# Mutating a minibinder against UPF0587 protein v1g245604

The target was UPF0587 protein v1g245604 from Zygoptera, or possibly one domain of it. Its site was a patch of strands and loops where acidic side chains lay beside aromatic and nonpolar ones.

Target sequence: MPIFELQLKASLENTAKIQTSKGMFWKIRFACSSCHEMSAQYMEFNADEETDVGRGKANLASKCHFCGRVRSVLVMPKSEQAYVASEPPAFSTIIKFDCRGMEPVEYAPGEGWVVEAESGEVYLDVDLTECEWVDYDSRNQCPVGIYCLESQFQKE

Starting minibinder, 94 residues: QRFRFGFDAAGLRDSARSRRGRRALEVLFKAADDVERLFERNGGKNAELYRFILRRAFRELARIVEKDPDSFSLRAARFYLEVLKAFAKAVQSQ

Predicted complex (target, then binder):
């Protein structure tokens, strides 16, 4: 079962954790496992939308434009993990995907993130498309922020 | 948050051409509102002076954003948040 971990690394300021939300859209570019051609477009999918692929399930299924092989991705149930501050910042797994017929190559951060400040203040629908975010924490009267967001995939 | 530092904060936010710029202005106006409430609750002899200084700082920011609505960023917002934090501490220490 080809499981890939999406890992994040970021510098956090007064911020305890970054969490996924239910129904969050994932925006990933894939390479075909058969012909190795990289898709020109990011594929978008979420864990709440399923389709049938043979005898299994997927959140997104398609044919490779170059070789015609059927390929799919499924968000692994209960694989979501918060990104927690560390010193120094390090890559940490936040979700896992079952990828069949293709391998994830590049993640494009989107919206819908949930962020918790060290004060316990919670920010919903956080937009990380520019790989940074800042807000104001009125409990502690300080900035809270995410900087230099990087991502990578690691095959299990 | 119609009223902040003597100008129309909502109008300024809406004139910013980028989503990042609008978001950054929203962040600053949250902090400014909080500081203004602190002045009203805990103000002392210097409360009006601090409010005047903050109003001038935000009018200058508004002028900058109006000239180039895409020049303001989340990093600039962080800088101004530190300024507002310093003023809030000064009010509380009265």
């Amino acid at each position: 079962m080809p499981i890939f971990e999406l890992q994040l690394k970021a510098s956090l300021e007064n911020t305890a954790k970054i969490q996924t939300s239910k129904g969050m859209f994932w925006k990933i570019r894939f390479a075909c496992s058969s012909c190795h051609e990289m898709s020109a477009q990011y594929m978008e999918f979420n864990a709440d939308e399923e389709t049938d692929v043979g005898r299994g399930k997927a959140n997104l299924a398609s044919k490779c434009h170059f070789c015609g092989r059927v390929r799919s991705v499924l968000v692994m149930p209960k694989s979501e993990q918060a990104y927690v501050a560390s010193e120094p910042p390090a890559f940490s797994t936040i979700i896992k995907f079952d990828c069949r017929g293709m391998e994830p190559v590049e993640y494009a951060p989107g919206e819908g993130w949930v962020v918790e400040a060290e004060s316990g203040e919670v920010y919903l629908d956080v937009d990380l498309t520019e790989c940074e975010w800042v807000d104001y924490d009125s409990r502690n009267q300080c900035p809270v922020g995410i900087y230099c967001l990087e991502s990578q995939f690691q095959k299990e | 948050q119609r009223f902040r530092f003597g100008f129309d904060a909502a109008g300024l936010r809406d004139s910013a051409r980028s989503r990042r710029g609008r978001r950054a202005l929203e962040v600053l106006f949250k902090a400014a509102d909080d500081v203004e409430r602190l002045f009203e609750r805990n103000g002392g002899k210097n409360a009006e002076l601090y409010r005047f200084i903050l109003r001038r700082a935000f009018r200058e920011l508004a002028r900058i954003v109006e000239k180039d609505p895409d020049s303001f960023s989340l990093r600039a917002a962080r800088f101004y948040l530190e300024v507002l934090k310093a003023f809030a501490k000064a009010v509380q220490s009265q």

Helices 2 and 4 of the binder faced the site. Its Arg19, Arg20, Arg23 and Lys30 paired with target carboxylates, while Val27, Ala31, Leu74 and Leu81 lay along the target strand from Glu132 to Tyr136.

Each variant carried mutations in the binder and was compared with the reference, the best design up to that point. All structures and effects came from computational prediction, not from measurement.

## Isoleucine 64 to alanine

With isoleucine 64 changed to alanine, predicted binding deteriorated relative to the starting design. Ile64, in helix 3, had no steady contact with the target, yet the variant could not be placed with confidence. Removing a large nonpolar side chain may have loosened the binder's own fold.

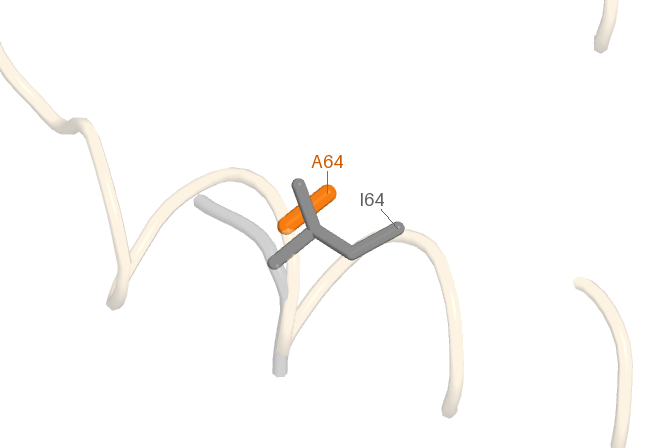
Isoleucine 64 to alanine, overlaid on the earlier pose, with the old side chain gray and the new orange; target residues, blue in close-ups, are too distant to appear. Each close-up shows one of several predicted models, with close polar atoms joined by dashes; a bond that most other predictions lack is treated as absent in the text.

## Arginine 23 to isoleucine and valine 27 to leucine

Changing arginine 23 to isoleucine and valine 27 to leucine was predicted to be strongly affinity-reducing. In helix 2, Arg23 had formed a salt bridge with the target's Asp135, and Val27 had rested against the target's Val134 and Asp135. The variant had no reliable placement. Isoleucine cannot pair with a carboxylate and leucine needs more room than valine, so either could have been responsible.

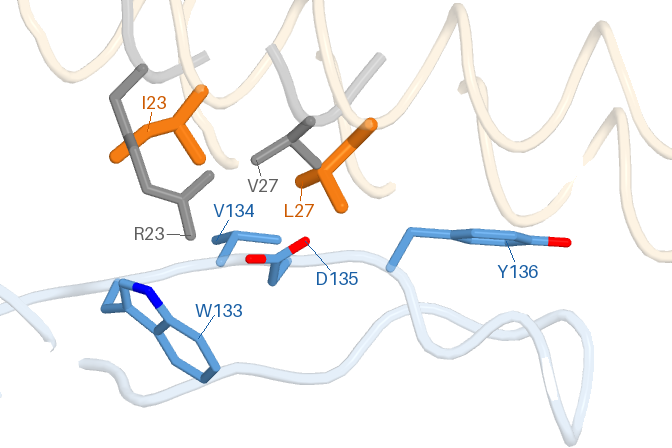
Arginine 23 to isoleucine and valine 27 to leucine, with target Trp133, Val134, Asp135 and Tyr136.

## Aspartate 34 to serine

According to the model, aspartate 34 to serine probably boosted affinity by a large margin. Asp34, in helix 2, had hydrogen-bonded to the target's Tyr136 and Gln141. Serine still lay against the Tyr136 ring but bonded to the target's Ser138 and Gln141.

The binder's Leu38 and Ala88 also came to rest on Gln141, and its Arg23 gained a hydrogen bond to the backbone of target Val134, although its Arg78 stopped packing against target Tyr147. A small, uncharged hydroxyl plausibly let the helix settle better against an acidic surface. This variant became the reference.

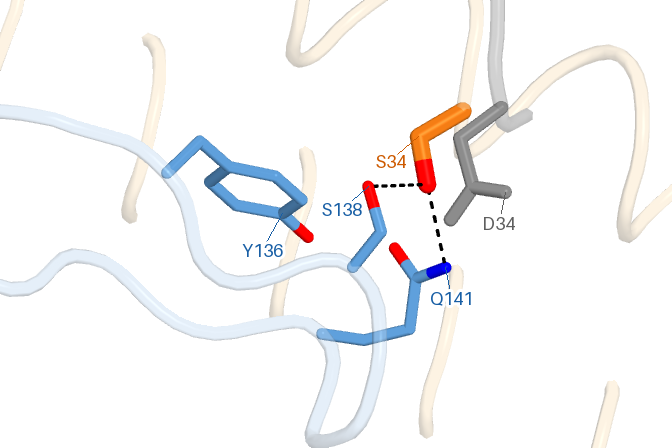
Aspartate 34 to serine, with target Tyr136, Ser138 and Gln141.

## Valine 83 to glutamine and lysine 85 to alanine

Valine 83 to glutamine with lysine 85 to alanine amounted to a large downgrade in predicted binding. In helix 4, Lys85 had leaned on the target's Cys142, while Val83 had no steady target contact. The model found no convincing arrangement for the complex. Glutamine may have disturbed nonpolar packing within the binder, but this pair could not separate the two effects.

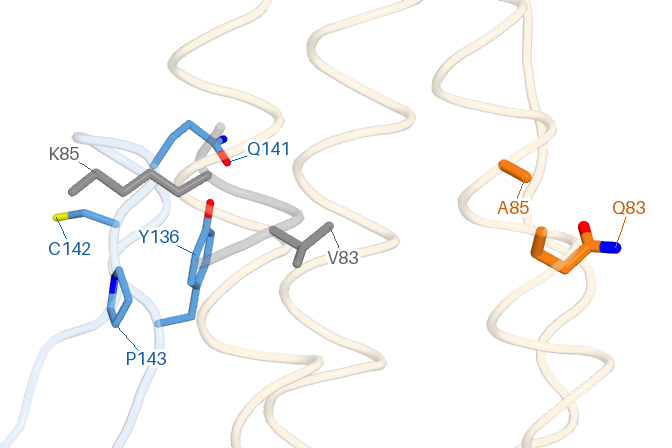
Valine 83 to glutamine and lysine 85 to alanine, overlaid on the earlier pose, with target Tyr136, Gln141, Cys142 and Pro143.

## Lysine 85 to leucine and lysine 89 to threonine

In terms of predicted binding, lysine 85 to leucine with lysine 89 to threonine was a long step backward. Of these helix 4 lysines, only Lys85 had steadily touched the target, at Cys142, and the variant's position was uncertain. The pair removed positive charge and put branched side chains into the helix, but the cause remained unresolved.

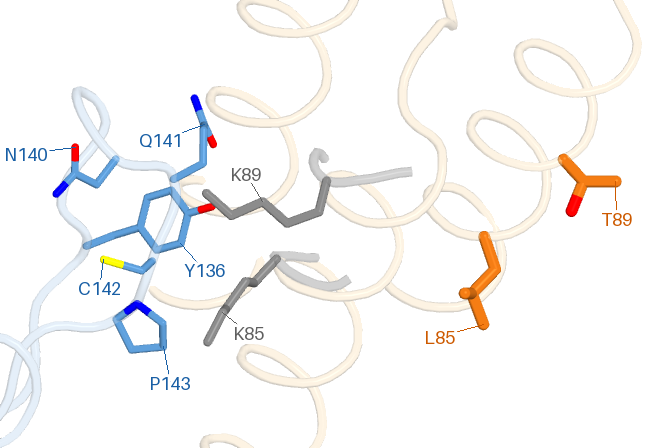
Lysine 85 to leucine and lysine 89 to threonine, overlaid on the earlier pose, with target Tyr136, Asn140, Gln141, Cys142 and Pro143.

## Leucine 74 to serine

For leucine 74 to serine, computed affinity declined steeply from the reference. Leu74, in helix 4, had covered the target's Glu132 and Val134, and no dependable docking emerged without it. Serine was probably too short and polar to shield that part of the strand from water.

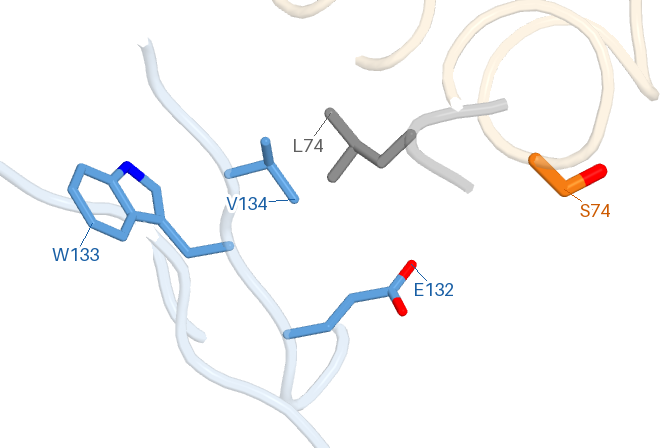
Leucine 74 to serine, overlaid on the earlier pose, with target Glu132, Trp133 and Val134.

## Valine 27 to isoleucine

When valine 27 became isoleucine, modelled binding deteriorated sharply. Isoleucine touched the same target residues, Val134 and Asp135, and the binder's Arg78 regained its packing against target Tyr147. These contacts did not explain the loss, though the extra methyl group may have crowded a close fit between helix 2 and the strand.

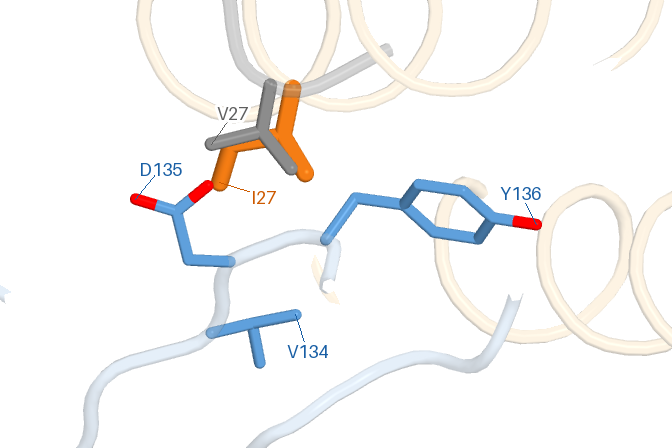
Valine 27 to isoleucine, with target Val134, Asp135 and Tyr136.

## Lysine 30 to arginine

Lysine 30 to arginine was computed to be affinity-reducing. The salt bridge to the target's Asp135 survived, and the binder's Arg78 again met target Tyr147. Along helix 2, however, Val27 lost its packing against target Val134, and Ser34 against target Tyr136. The broader guanidinium group may have kept the charge pair at the expense of its neighbors' fit.

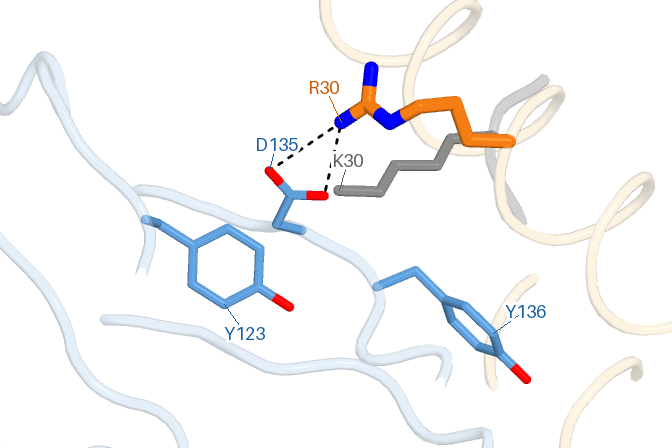
Lysine 30 to arginine, with target Tyr123, Asp135 and Tyr136.

## Phenylalanine 79 to serine

By the model's estimate, phenylalanine 79 to serine probably lowered affinity. Neither side chain at this helix 4 position held a contact with the target, and the only interface change was renewed packing of the binder's Arg78 against target Tyr147. The ring may instead have supported the binder's own structure.

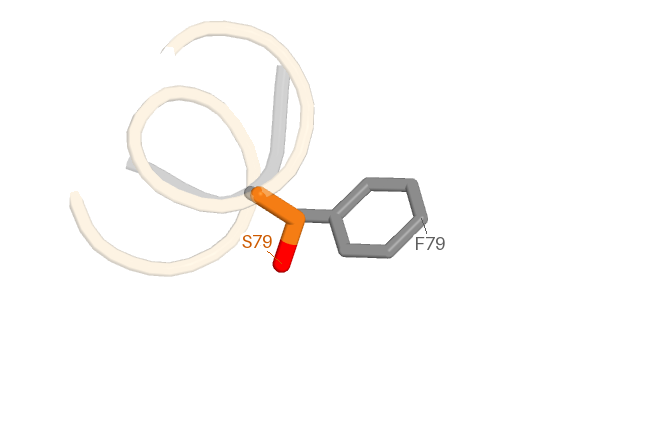
Phenylalanine 79 to serine, with no target residue near enough to draw.

## Aspartate 14 to arginine and serine 34 to asparagine

Aspartate 14 to arginine with serine 34 to asparagine was a downgrade in expected binding. Position 14, in helix 1, made no steady target contact either way. Asn34 lay against the target's Tyr136 and hydrogen-bonded to it, much as aspartate had, giving up serine's bonds to Ser138 and Gln141.

The binder's Lys30 gained packing against Tyr136, but its Ala88 left Gln141 and its Arg19 lost the salt bridge to target Glu111. This was consistent with position 34 favoring a small side chain, although Arg14 could have contributed.

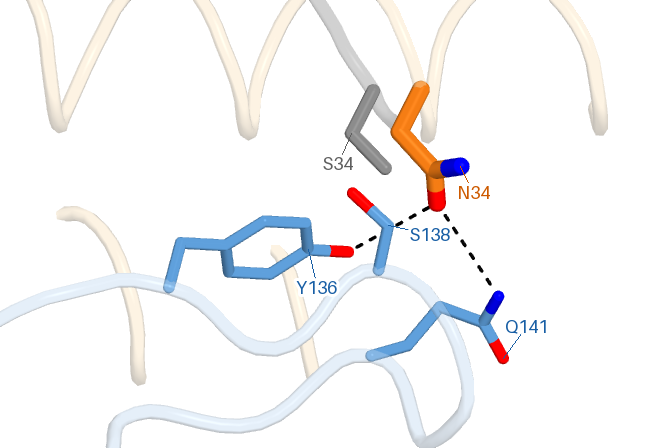
Serine 34 to asparagine, with target Tyr136, Ser138 and Gln141.

## Arginine 19 to lysine and arginine 78 to histidine

Arginine 19 to lysine with arginine 78 to histidine was an improvement in predicted binding. Lys19, in helix 2, kept the salt bridges to the target's Glu111 and Asp127. In helix 4, His78 replaced a salt bridge to the target's Glu13 with a hydrogen bond, stayed against target Pro143 and gave up the hydrogen bond to target Tyr147.

A compact ring may have suited that spot better than a long, flexible chain, but neither mutation was tested alone. Both were carried into the new reference.

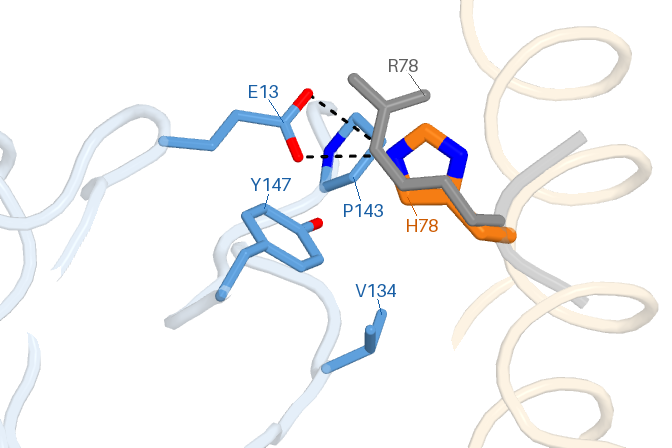
Arginine 78 to histidine, with target Glu13, Val134, Pro143 and Tyr147.

## Phenylalanine 72 to methionine

For phenylalanine 72 to methionine, modelled affinity fell below the reference. Neither residue engaged the target from this binder loop, and the binder's Arg20 even gained packing against target Glu130. The contacts offered no explanation for the decline.

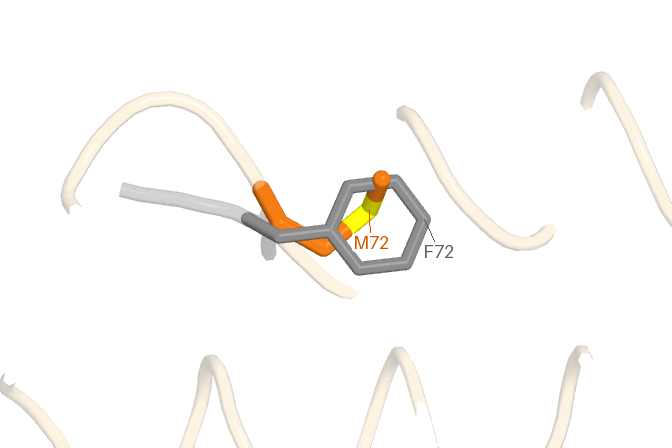
Phenylalanine 72 to methionine, with no target residue near enough to draw.

## Glutamate 48 to glycine and lysine 85 to alanine

With glutamate 48 changed to glycine and lysine 85 to alanine, predicted binding improved. Position 48, in helix 3, had no steady target contact before or after. Where Lys85 had leaned on the target's Cys142, alanine only grazed it and nearby Tyr136, Gln141 and Pro143. The binder's Glu82 also stopped packing against Pro143.

Lys85 was therefore dispensable here, which cast suspicion on Gln83 in the earlier Ala85 variant, although the backgrounds differed. Removing an acid might have helped against this acidic site, but the gain could not be assigned to either mutation. This variant became the reference.

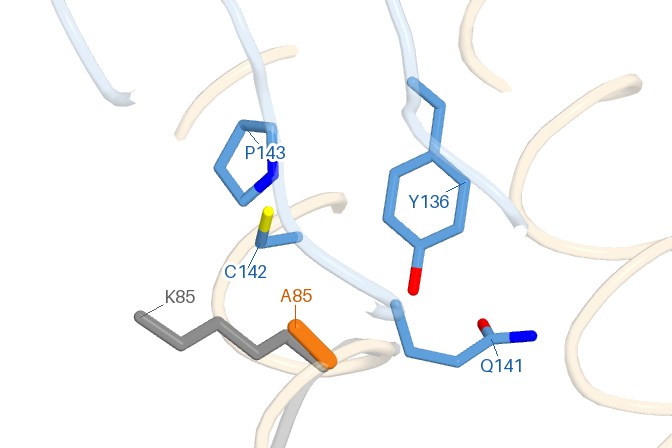
Lysine 85 to alanine, with target Tyr136, Gln141, Cys142 and Pro143.

## Aspartate 33 to arginine and glutamate 82 to valine

Aspartate 33 to arginine with glutamate 82 to valine was modelled as affinity-reducing. Position 33, in helix 2, stayed out of steady contact. Valine removed the like-charge pairing between the binder's Glu82 and the target's Glu13, but merely brushed target Pro143, while the binder's Arg20 gained packing against target Glu130.

The contacts did not account for the loss. Valine's modest helix propensity may have mattered, and making the binder more positive was evidently not enough.

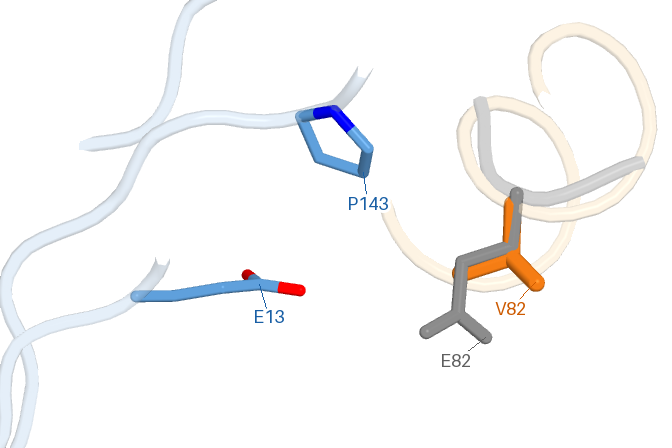
Glutamate 82 to valine, with target Glu13 and Pro143.

## Valine 27 to isoleucine in the updated reference

The model indicated that valine 27 to isoleucine probably lowered affinity greatly in this background too. Valine had sat against the target's Val134 and Asp135, and this time the variant could not be positioned reliably. Together with the earlier isoleucine and leucine variants, this suggested little spare room at position 27.

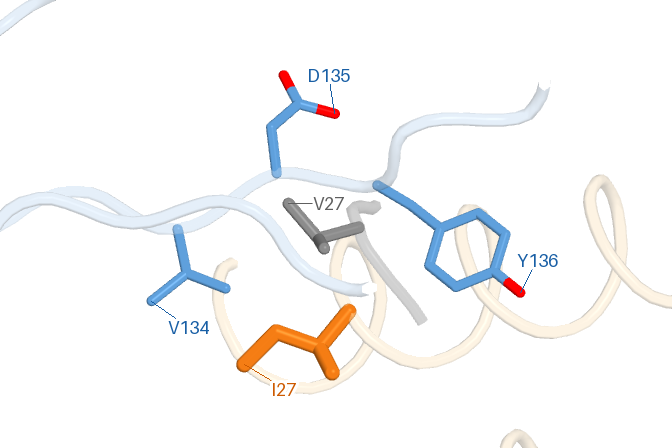
Valine 27 to isoleucine, overlaid on the earlier pose, with target Val134, Asp135 and Tyr136.

## Alanine 10 to glutamate

Alanine 10 to glutamate counted as a downgrade in computed binding. Neither residue made steady target contact from helix 1, but the binder's Ser34 lost its packing against target Tyr136. Any effect was presumably indirect, through the added negative charge or a shift within the binder.

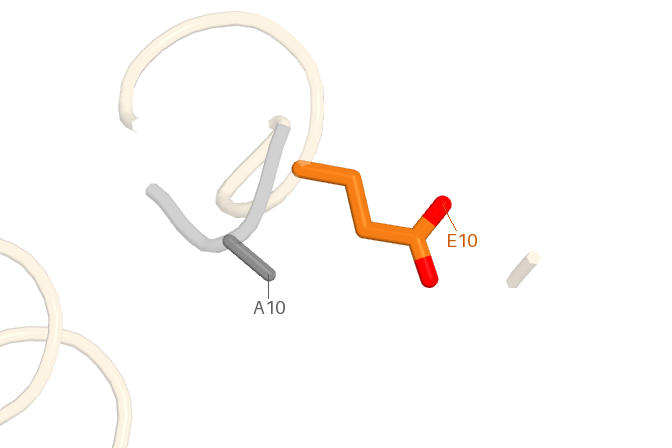
Alanine 10 to glutamate, with no target residue near enough to draw.

## Leucine 81 to lysine and leucine 84 to valine

For predicted binding, leucine 81 to lysine with leucine 84 to valine was a major step backward. In helix 4, Leu81 had nestled against the target's Tyr136 and Pro143, while Leu84 had only skimmed Tyr136. No trustworthy complex was obtained. Placing a charge against those rings was a likely cost, though the shorter Val84 may have shared the blame.

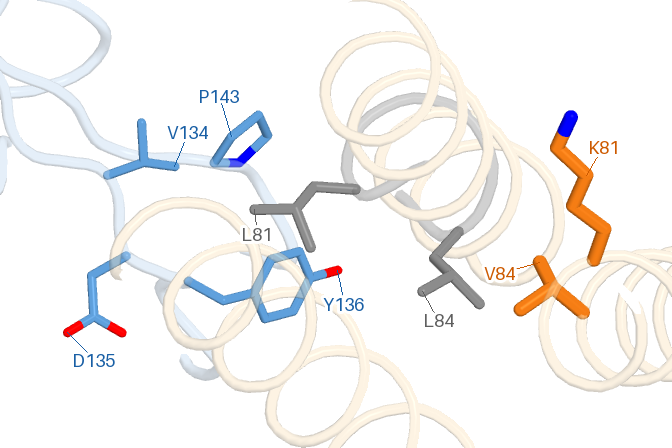
Leucine 81 to lysine and leucine 84 to valine, overlaid on the earlier pose, with target Val134, Asp135, Tyr136 and Pro143.

## Leucine 81 to methionine

For leucine 81 to methionine, expected affinity showed no real departure from the reference. Methionine preserved the packing against the target's Tyr136 and Pro143, suggesting that nonpolar bulk mattered more here than exact shape. The reference kept its leucine.

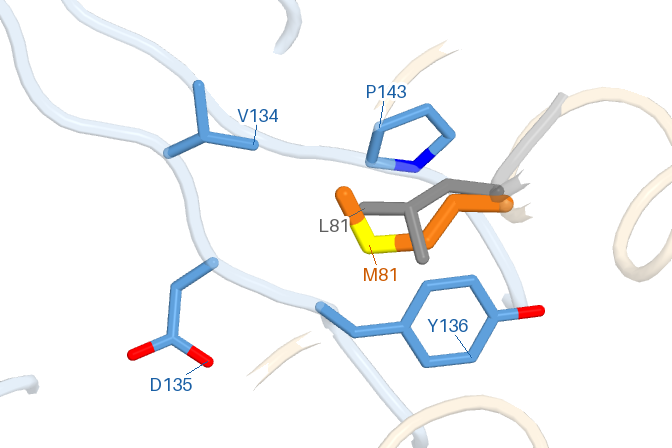
Leucine 81 to methionine, with target Val134, Asp135, Tyr136 and Pro143.

## The final design

The best design combined arginine 19 to lysine, aspartate 34 to serine, glutamate 48 to glycine, arginine 78 to histidine and lysine 85 to alanine. Its interface was modelled with confidence, and its predicted binding was far better than the starting design's.

Final sequence: QRFRFGFDAAGLRDSARSKRGRRALEVLFKAADSVERLFERNGGKNAGLYRFILRRAFRELARIVEKDPDSFSLRAAHFYLEVLAAFAKAVQSQ

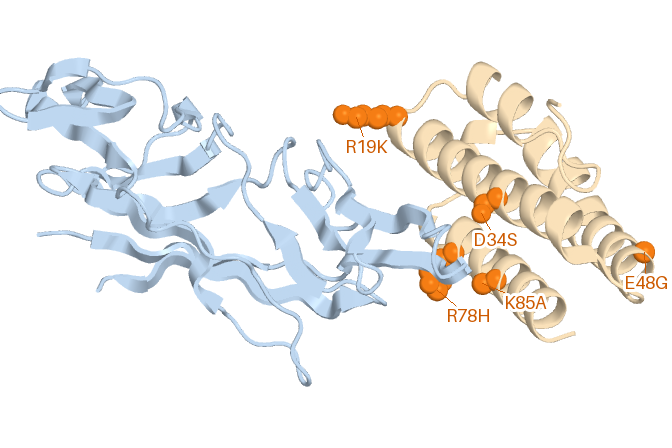
The final complex, with the target pale blue, the binder pale orange and side chains that differ from the start as orange spheres.

## What this target wanted from a binder

The predictions favored basic side chains along helix 2: Lys19 for the target's Glu111 and Asp127, Arg20 for its Glu130, and Arg23 and Lys30 for its Asp135, with lysine preferred over arginine at 30. Beside them, the target's Val134 to Tyr136 stretch was met by the binder's compact Val27 and Ala31. The clearest single gain came from serine at 34, hydrogen-bonded to the target's Ser138 and Gln141, with the binder's Leu38 and Ala88 also against Gln141.

On helix 4, the predictions favored leucine at 74 over the target's Glu132 and Val134, and leucine or methionine at 81 against its Tyr136 and Pro143. Histidine at 78, bonded to target Glu13, and alanine at 85 were both accommodated, though each arrived with a partner mutation.

The predictions argued against extra bulk at 27, aspartate at 34, serine at 74 and, less certainly, asparagine at 34 or a charge at 81. They also favored keeping the binder's Ile64, Phe72 and Phe79, whose replacement lowered predicted binding even though they made no steady contact with the target.